Side-chain changes in a nanobody against a RelE/StbE toxin

The target is a RelE/StbE family mRNA interferase toxin from a type II toxin-antitoxin system of Hyphomicrobiales.

Target sequence: MKALRLATQFKKDLRLMQSRGLRIAKLEAIVGKLRDGLPLSPIDDDHPLKGPWQSYRCCHVQGDWVLIYKITPDEVLLARTGAHADIFE

Starting nanobody, numbered sequentially along the chain: EVQLVESGGGLVQPGGSLRLSCAASGFTFSRYSMGWFRQAPGQEREFVALIFPGGALTDYSDSAKGRFTISRDNAKNTVYLQMNSLKPEDTGVYFCAADKGSEFRDAIEDYAYWGQGTQVTVSS

This is the structural model for those sequences.
Amino acid sequence: MKALRLATQFKKDLRLMQSRGLRIAKLEAIVGKLRDGLPLSPIDDDHPLKGPWQSYRCCHVQGDWVLIYKITPDEVLLARTGAHADIFE
Amino acid sequence: EVQLVESGGGLVQPGGSLRLSCAASGFTFSRYSMGWFRQAPGQEREFVALIFPGGALTDYSDSAKGRFTISRDNAKNTVYLQMNSLKPEDTGVYFCAADKGSEFRDAIEDYAYWGQGTQVTVSS
Repeated sequence: MKALRLATQFKKDLRLMQSRGLRIAKLEAIVGKLRDGLPLSPIDDDHPLKGPWQSYRCCHVQGDWVLIYKITPDEVLLARTGAHADIFE
Repeated sequence: EVQLVESGGGLVQPGGSLRLSCAASGFTFSRYSMGWFRQAPGQEREFVALIFPGGALTDYSDSAKGRFTISRDNAKNTVYLQMNSLKPEDTGVYFCAADKGSEFRDAIEDYAYWGQGTQVTVSS
């Protein structure tokens, strides 16, 4: 299981999503797979990002809720989470 | 009745290791975030580590990062703290705590339930 690193903004993002009543069970399941080096489901729509987010990936937790992350040999870095519009627009 | 019972504390030399356990009962353990806090004499209780209900999301204080590992076994209603490379400044009473939600919480006022604590002493 790879080490987990949480960006400061990710922690703020997560607290915001939780305060809106969103359940994190699906997010935890995705993070567990990432830490174990397991593939995500096609439903998660996992894909690489471009532009300022080059080298990061995006996947869908639920609806418009996304996770922005990066995997290195040693760790999983969680950069952002939240509504797609809030993160990219 | 909610109970959190810590064990595994003791006296250890600097550089040593200890594994703390916290056995939980009286609530649906798998729905709670769990945390470890510690308190040295004359100091405020401080955050050490937290773990979300699913076990995949964790966070640590700066002093714990790289040396301590929090984990949980939802089948056994137990949360653990593996402490490696212990230093004298790690000395204190270690408390297990539970929070009703799966929120990211590193402050003592956010936790609803507390154990009695287990003493950890790091001394040459």

All the structures and outcomes here are computed predictions, and none has been checked by experiment.

The first variant carries F52->R in the binder's CDR2, where the phenylalanine rests against target L14, I24 and E28. The modelled interaction gets weaker. Arginine forms a salt bridge with E28 and still reaches I24, but it loses L14, and binder S102 comes away from I24. The charge pair probably does not repay the loss of nonpolar cover on this patch.

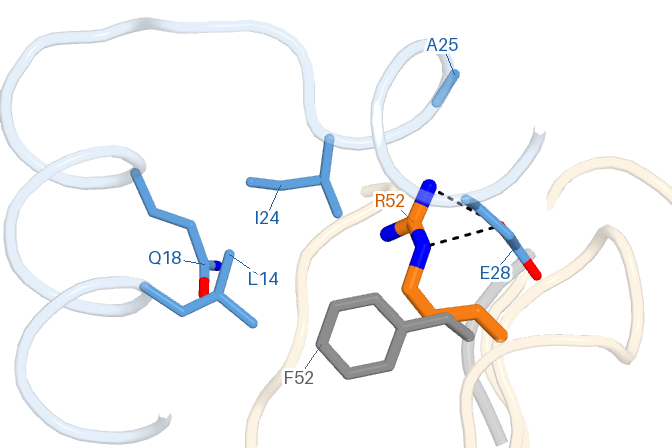
F52->R near target L14, I24 and E28, with the old side chain gray, the new one orange and target residues blue. Throughout, dashed lines are the polar contacts of just the one model drawn; a bond that most other predictions lack is treated as absent in the text.

G55->M adds a side chain to a CDR2 glycine whose backbone hydrogen-bonds to target E28. This variant is predicted to bind far worse. The hydrogen bond survives, so the contacts do not explain the drop. The loop may need a backbone conformation, or a closeness of approach, that glycine allows.

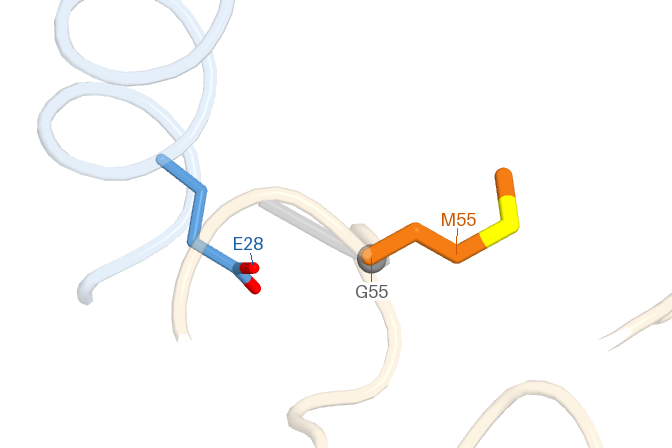
G55->M beside target E28.

G54->H and F104->Q come together. Binder G54 makes a backbone hydrogen bond to target E28, while F104, in CDR3, lies against target K11 and bonds through its backbone to Q18. The modelled interaction becomes much weaker. H54 keeps its backbone bond, adds another hydrogen bond to E28 and contacts target A25, but Q104 only grazes Q18 and I24, and binder S102 loses I24. Losing the ring is a plausible cause, though the two changes cannot be separated here.

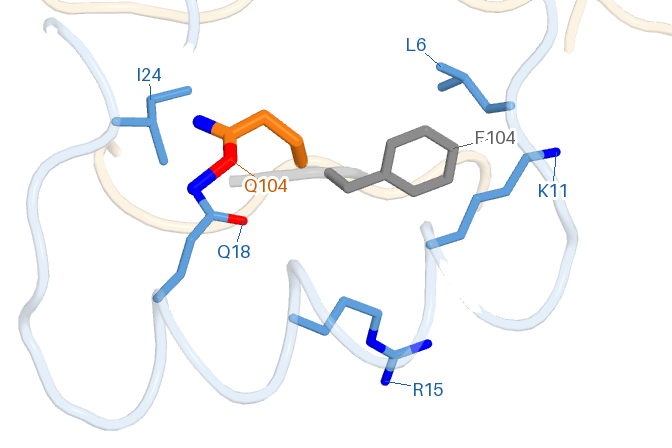
F104->Q with target L6, K11, R15, Q18 and I24.

F104->E alone puts an acid in place of that ring by target K11 and Q18. Predicted binding is worse. E104 lies against target R15 instead, and its neighbours rearrange: binder E103 meets target S19, binder R105 hydrogen-bonds to Q18, and binder S102 lets go of Q18 and I24. This suggests that the ring helps hold CDR3 in position.

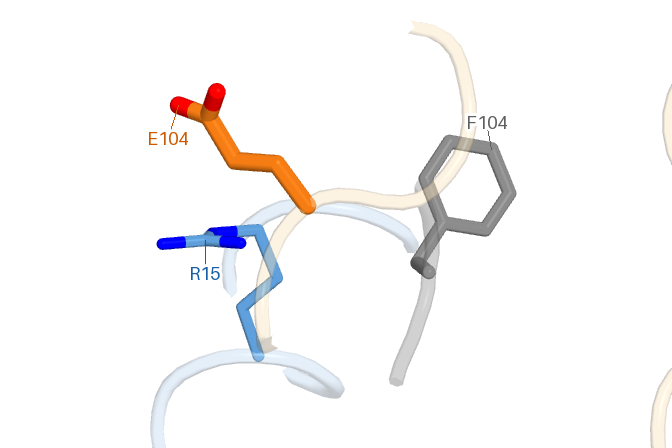
F104->E near target R15, with the old binder laid onto the new pose.

Back in CDR2, A56->I enlarges an alanine that touches target E28 and V31 and makes a backbone hydrogen bond to R35. The modelled interaction is about as strong as before, and the parent stays. I56 still touches E28 and V31, but the pose shifts and its backbone now bonds to E28. Binder S33 and P53 gain contacts with target Q18 and I24, while binder F52, L57 and D59 give up some packing and binder R31 nears the like-charged target R23. Gains and losses seem to cancel.

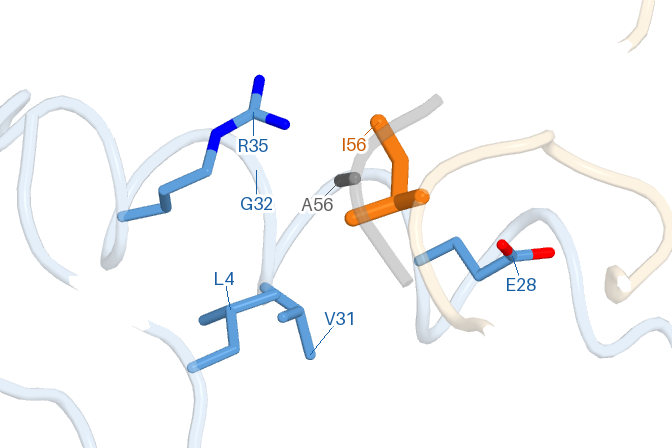
A56->I among target E28, V31, G32 and R35.

L57->Q swaps the binder leucine lying against target E28 and V31 for a polar residue of similar size. The variant is predicted to bind far worse. It has no reliable pose from which to read contacts. An amide is likely a poor partner for the nonpolar surface around V31, where it would shed water with little in return.

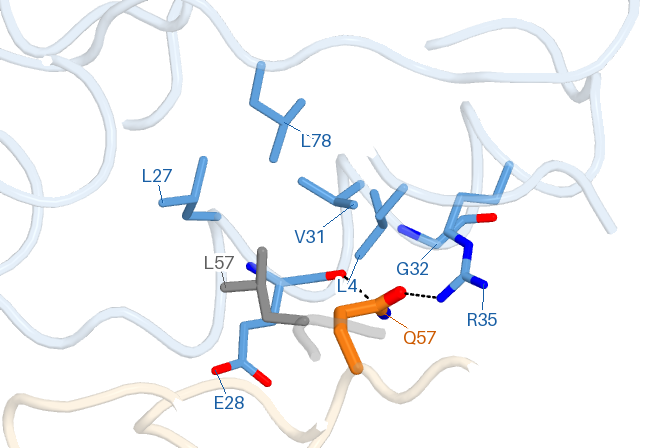
L57->Q with nearby target residues, including L4, L27, E28 and V31.

G55->L returns to the binder glycine whose backbone bonds to target E28. The modelled interaction weakens sharply, and the nanobody cannot be placed with confidence. Together with the methionine result, this suggests that the position cannot accommodate a bulky side chain.

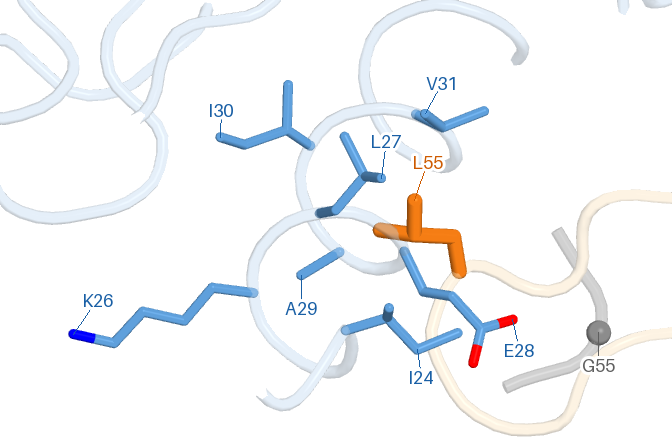
G55->L laid onto the earlier design's pose, near target I24, L27, E28 and V31.

F104->W offers a larger ring where the binder's phenylalanine meets target K11 and Q18. Predicted binding is essentially unchanged, and the change is not kept. Tryptophan spreads over target L6, K11, L14 and R15 and retains the backbone bond to Q18. Elsewhere, binder L57 gains a backbone bond to target E28, while binder F52 and S102 lose their packing on E28 and I24 respectively. An aromatic ring appears to suit the site, with the extra coverage perhaps offset by those losses.

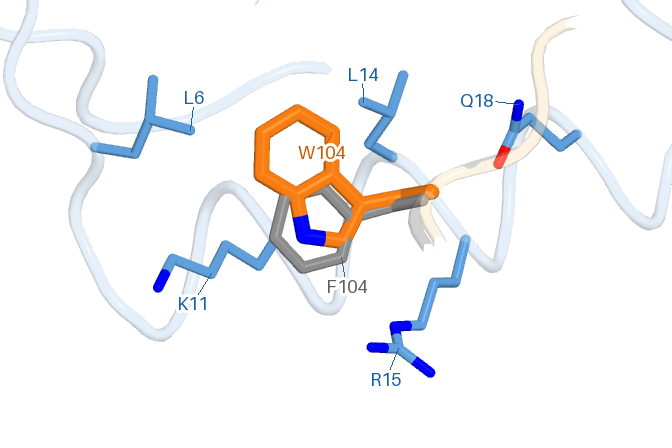
F104->W with target L6, K11, L14, R15 and Q18.

F104->D replaces the same ring, at target K11 and Q18, with a short acid. The result is a much weaker modelled interaction. Aspartate only brushes target R15, and binder S102 loses its hold on target Q18 and I24. It presumably has glutamate's drawbacks with even less reach.

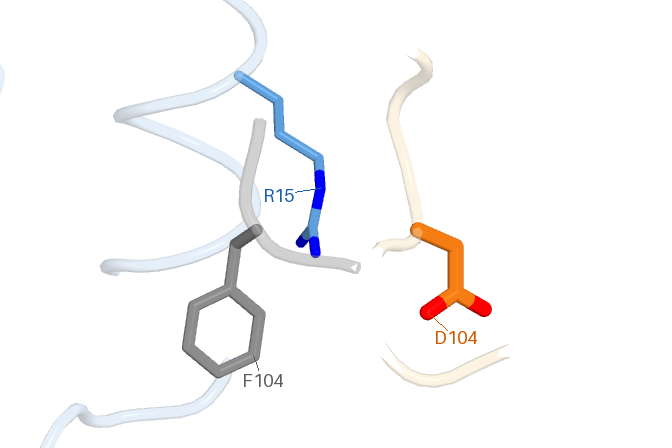
F104->D near target R15, with the old binder superposed on the new pose.

L57->I moves the branch point of the binder side chain that sits on target E28 and V31. This variant is predicted to bind better and becomes the parent. Isoleucine keeps those contacts and also reaches target L27. Its shape probably fits the helix more closely, while preserving the nonpolar character that glutamine lacks.

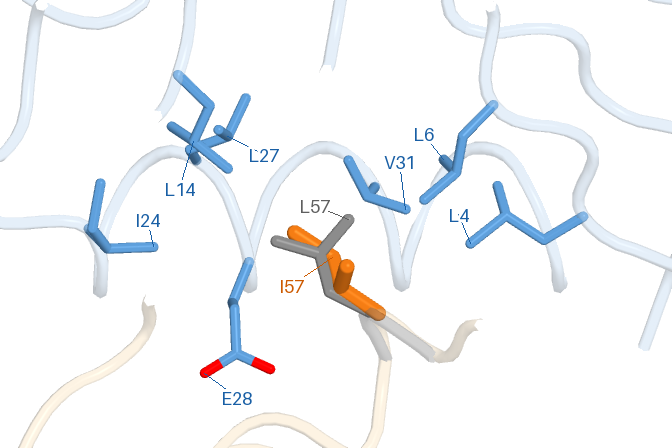
L57->I among target residues including L27, E28 and V31.

F104->D is now made in the I57 parent, where the phenylalanine covers target L6, K11 and L14. The modelled interaction gets weaker. Here aspartate forms a salt bridge with target R15 and binder I57 picks up target L4, but binder S102 loses its bond to target Q18. Even a paired charge seems a poor substitute for a ring over leucines and the aliphatic stem of a lysine.

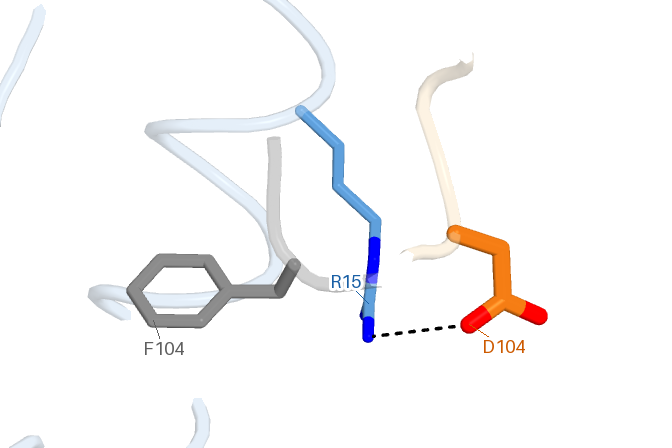
F104->D beside target R15, with the old binder laid onto the new pose.

F52->L trims the binder ring that contacts target L14, I24 and E28. Predicted binding stays about level, so the parent keeps phenylalanine. Leucine touches only I24, binder D59 gains packing against target K11, and binder A56 loses a backbone bond to E28. A smaller hydrophobic residue apparently serves here where arginine does not.

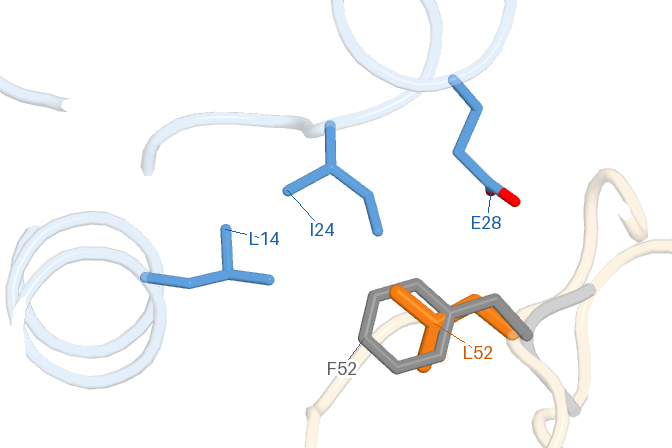
F52->L with target L14, I24 and E28.

R105->S shortens a CDR3 arginine that has no consistent contact with the target. The modelled interaction gets stronger, and the change is carried forward with I57. Serine makes no lasting contact either, though binder D59 now leans on target K11 and binder S102 leaves target I24. These small shifts do not clearly explain the gain. Removing a positive charge near a surface bearing K11 and R15 might help, as might a change in how the loop sits.

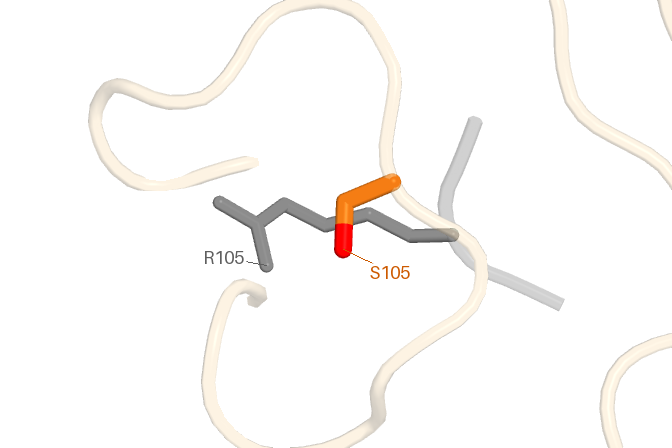
R105->S, with no target residue close enough to be drawn.

F52->L is next paired with D99->N. Binder F52 lies on target L14, I24 and E28, whereas D99, in CDR3, has no stable contact with the target. The pair is predicted to bind better, and both changes enter the parent. L52 touches I24 and E28, and N99 still has no regular partner on the target. Leucine alone was neutral in the previous parent, which hints at an indirect effect of neutralizing D99. But D99->N is never tried alone, so the credit belongs to the pair.

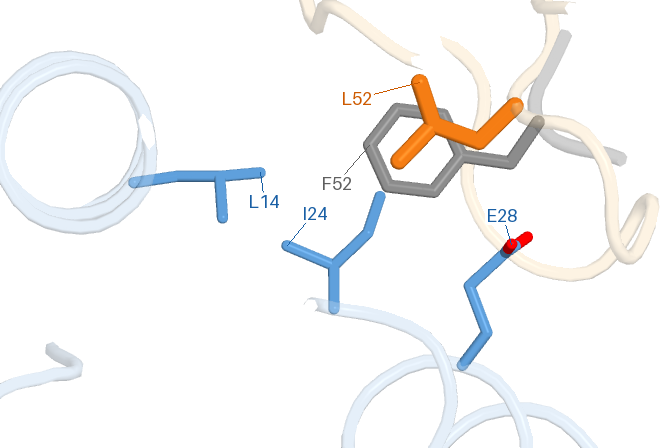
F52->L beside target L14, I24 and E28.

A56->M lengthens the binder alanine that touches target E28 and V31 and bonds through its backbone to R35. The modelled interaction hardly changes, and alanine stays. Methionine trades V31 for target M1 and G32 while keeping E28 and the R35 bond, and the backbones of binder M56 and I57 now bond to E28. As with isoleucine, extra bulk seems to be accommodated without adding anything overall.

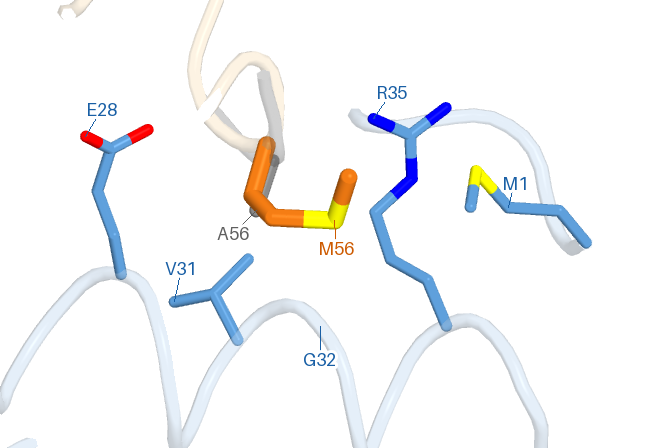
A56->M with target M1, E28, V31, G32 and R35.

E103->S removes a CDR3 acid that only skims target Q18. There is no appreciable difference in predicted binding, and the parent is retained. Serine is just as marginal against Q18, so this side chain probably contributes little.

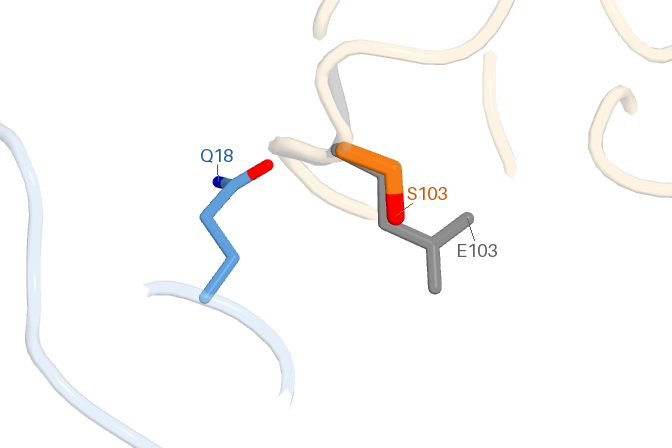
E103->S near target Q18.

P53->R and D59->W alter CDR2 together. Binder P53 scarcely reaches target E28, while D59 rests on target L6 and K11 and forms a salt bridge with the lysine. This variant is predicted to bind far worse. R53 only grazes target A25 and E28, and W59 keeps the packing without the salt bridge. Binder D106 pairs with K11 instead and binder K65 is no longer close to it, but binder L52 loses target I24 and binder S102 its bond to target Q18. The cause could be the missing aspartate, the loss of proline's rigidity, or both.

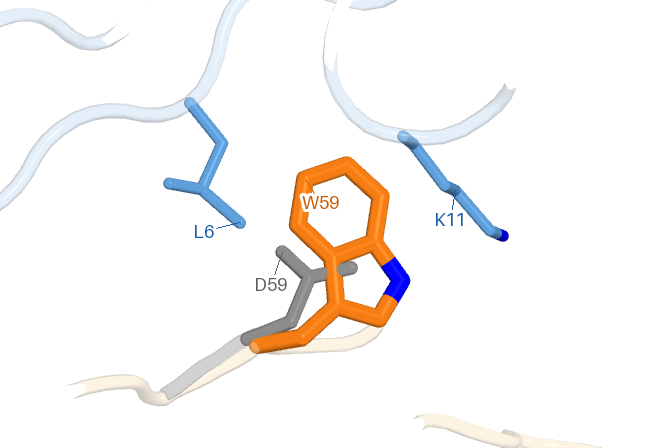
D59->W with target L6 and K11.

G54->N gives a small polar side chain to a binder glycine whose backbone bonds to target E28. The modelled interaction holds about steady, and the change is not adopted. Asparagine keeps that bond, lies against E28 and hydrogen-bonds to its backbone. Binder P53 also settles against E28, but binder G55 loses its bond there, so the loop seems merely to exchange one hydrogen bond for another.

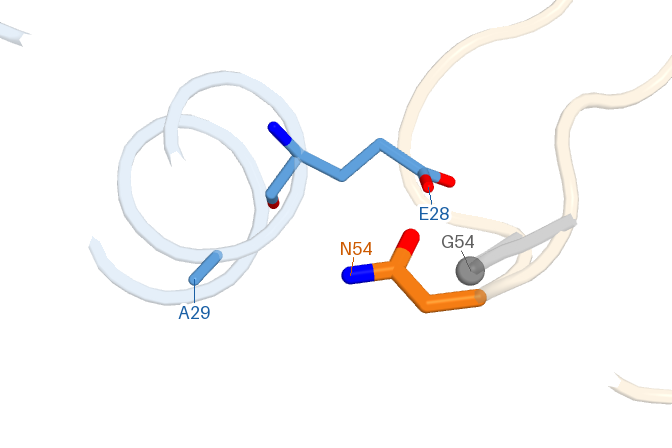
G54->N beside target E28 and A29.

The best design overall carries F52->L, L57->I, D99->N and R105->S. It is predicted to bind far better than the starting nanobody, and its interface is modelled with confidence.

Final sequence: EVQLVESGGGLVQPGGSLRLSCAASGFTFSRYSMGWFRQAPGQEREFVALILPGGAITDYSDSAKGRFTISRDNAKNTVYLQMNSLKPEDTGVYFCAANKGSEFSDAIEDYAYWGQGTQVTVSS

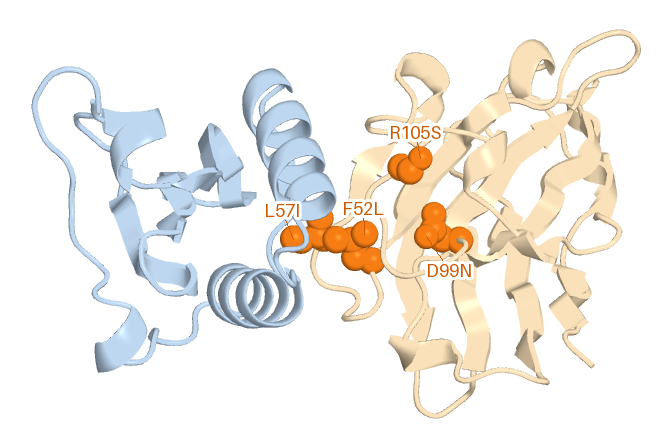
The whole final complex, with the target pale blue, the binder pale orange and the side chains that differ from the start as orange spheres.

The predictions favor a binder that lays CDR2 along the target helix running from I24 to R35, with backbone hydrogen bonds from binder G54 and G55 to target E28 and from binder A56 to target R35. Binder position 55 is best left as glycine, whereas 54 tolerates asparagine and 56 accepts larger nonpolar residues without benefit. Position 57 calls for a hydrophobic side chain, with isoleucine the best of those tried against target L27, E28 and V31. Position 52 takes leucine or phenylalanine over target I24.

Around target L6, K11 and L14, the predictions favor an aromatic residue at binder position 104, with the CDR3 backbone bonded to target Q18. Binder D59 is probably worth keeping for its salt bridge to K11, although it is only ever changed alongside P53. Away from direct contact, serine is favored at 105, as is asparagine at 99 in combination with L52. The changes to avoid are bulk at 55, glutamine at 57, arginine at 52 and an acid at 104. At both 52 and 104, trading nonpolar packing for a salt bridge leaves the modelled interaction weaker.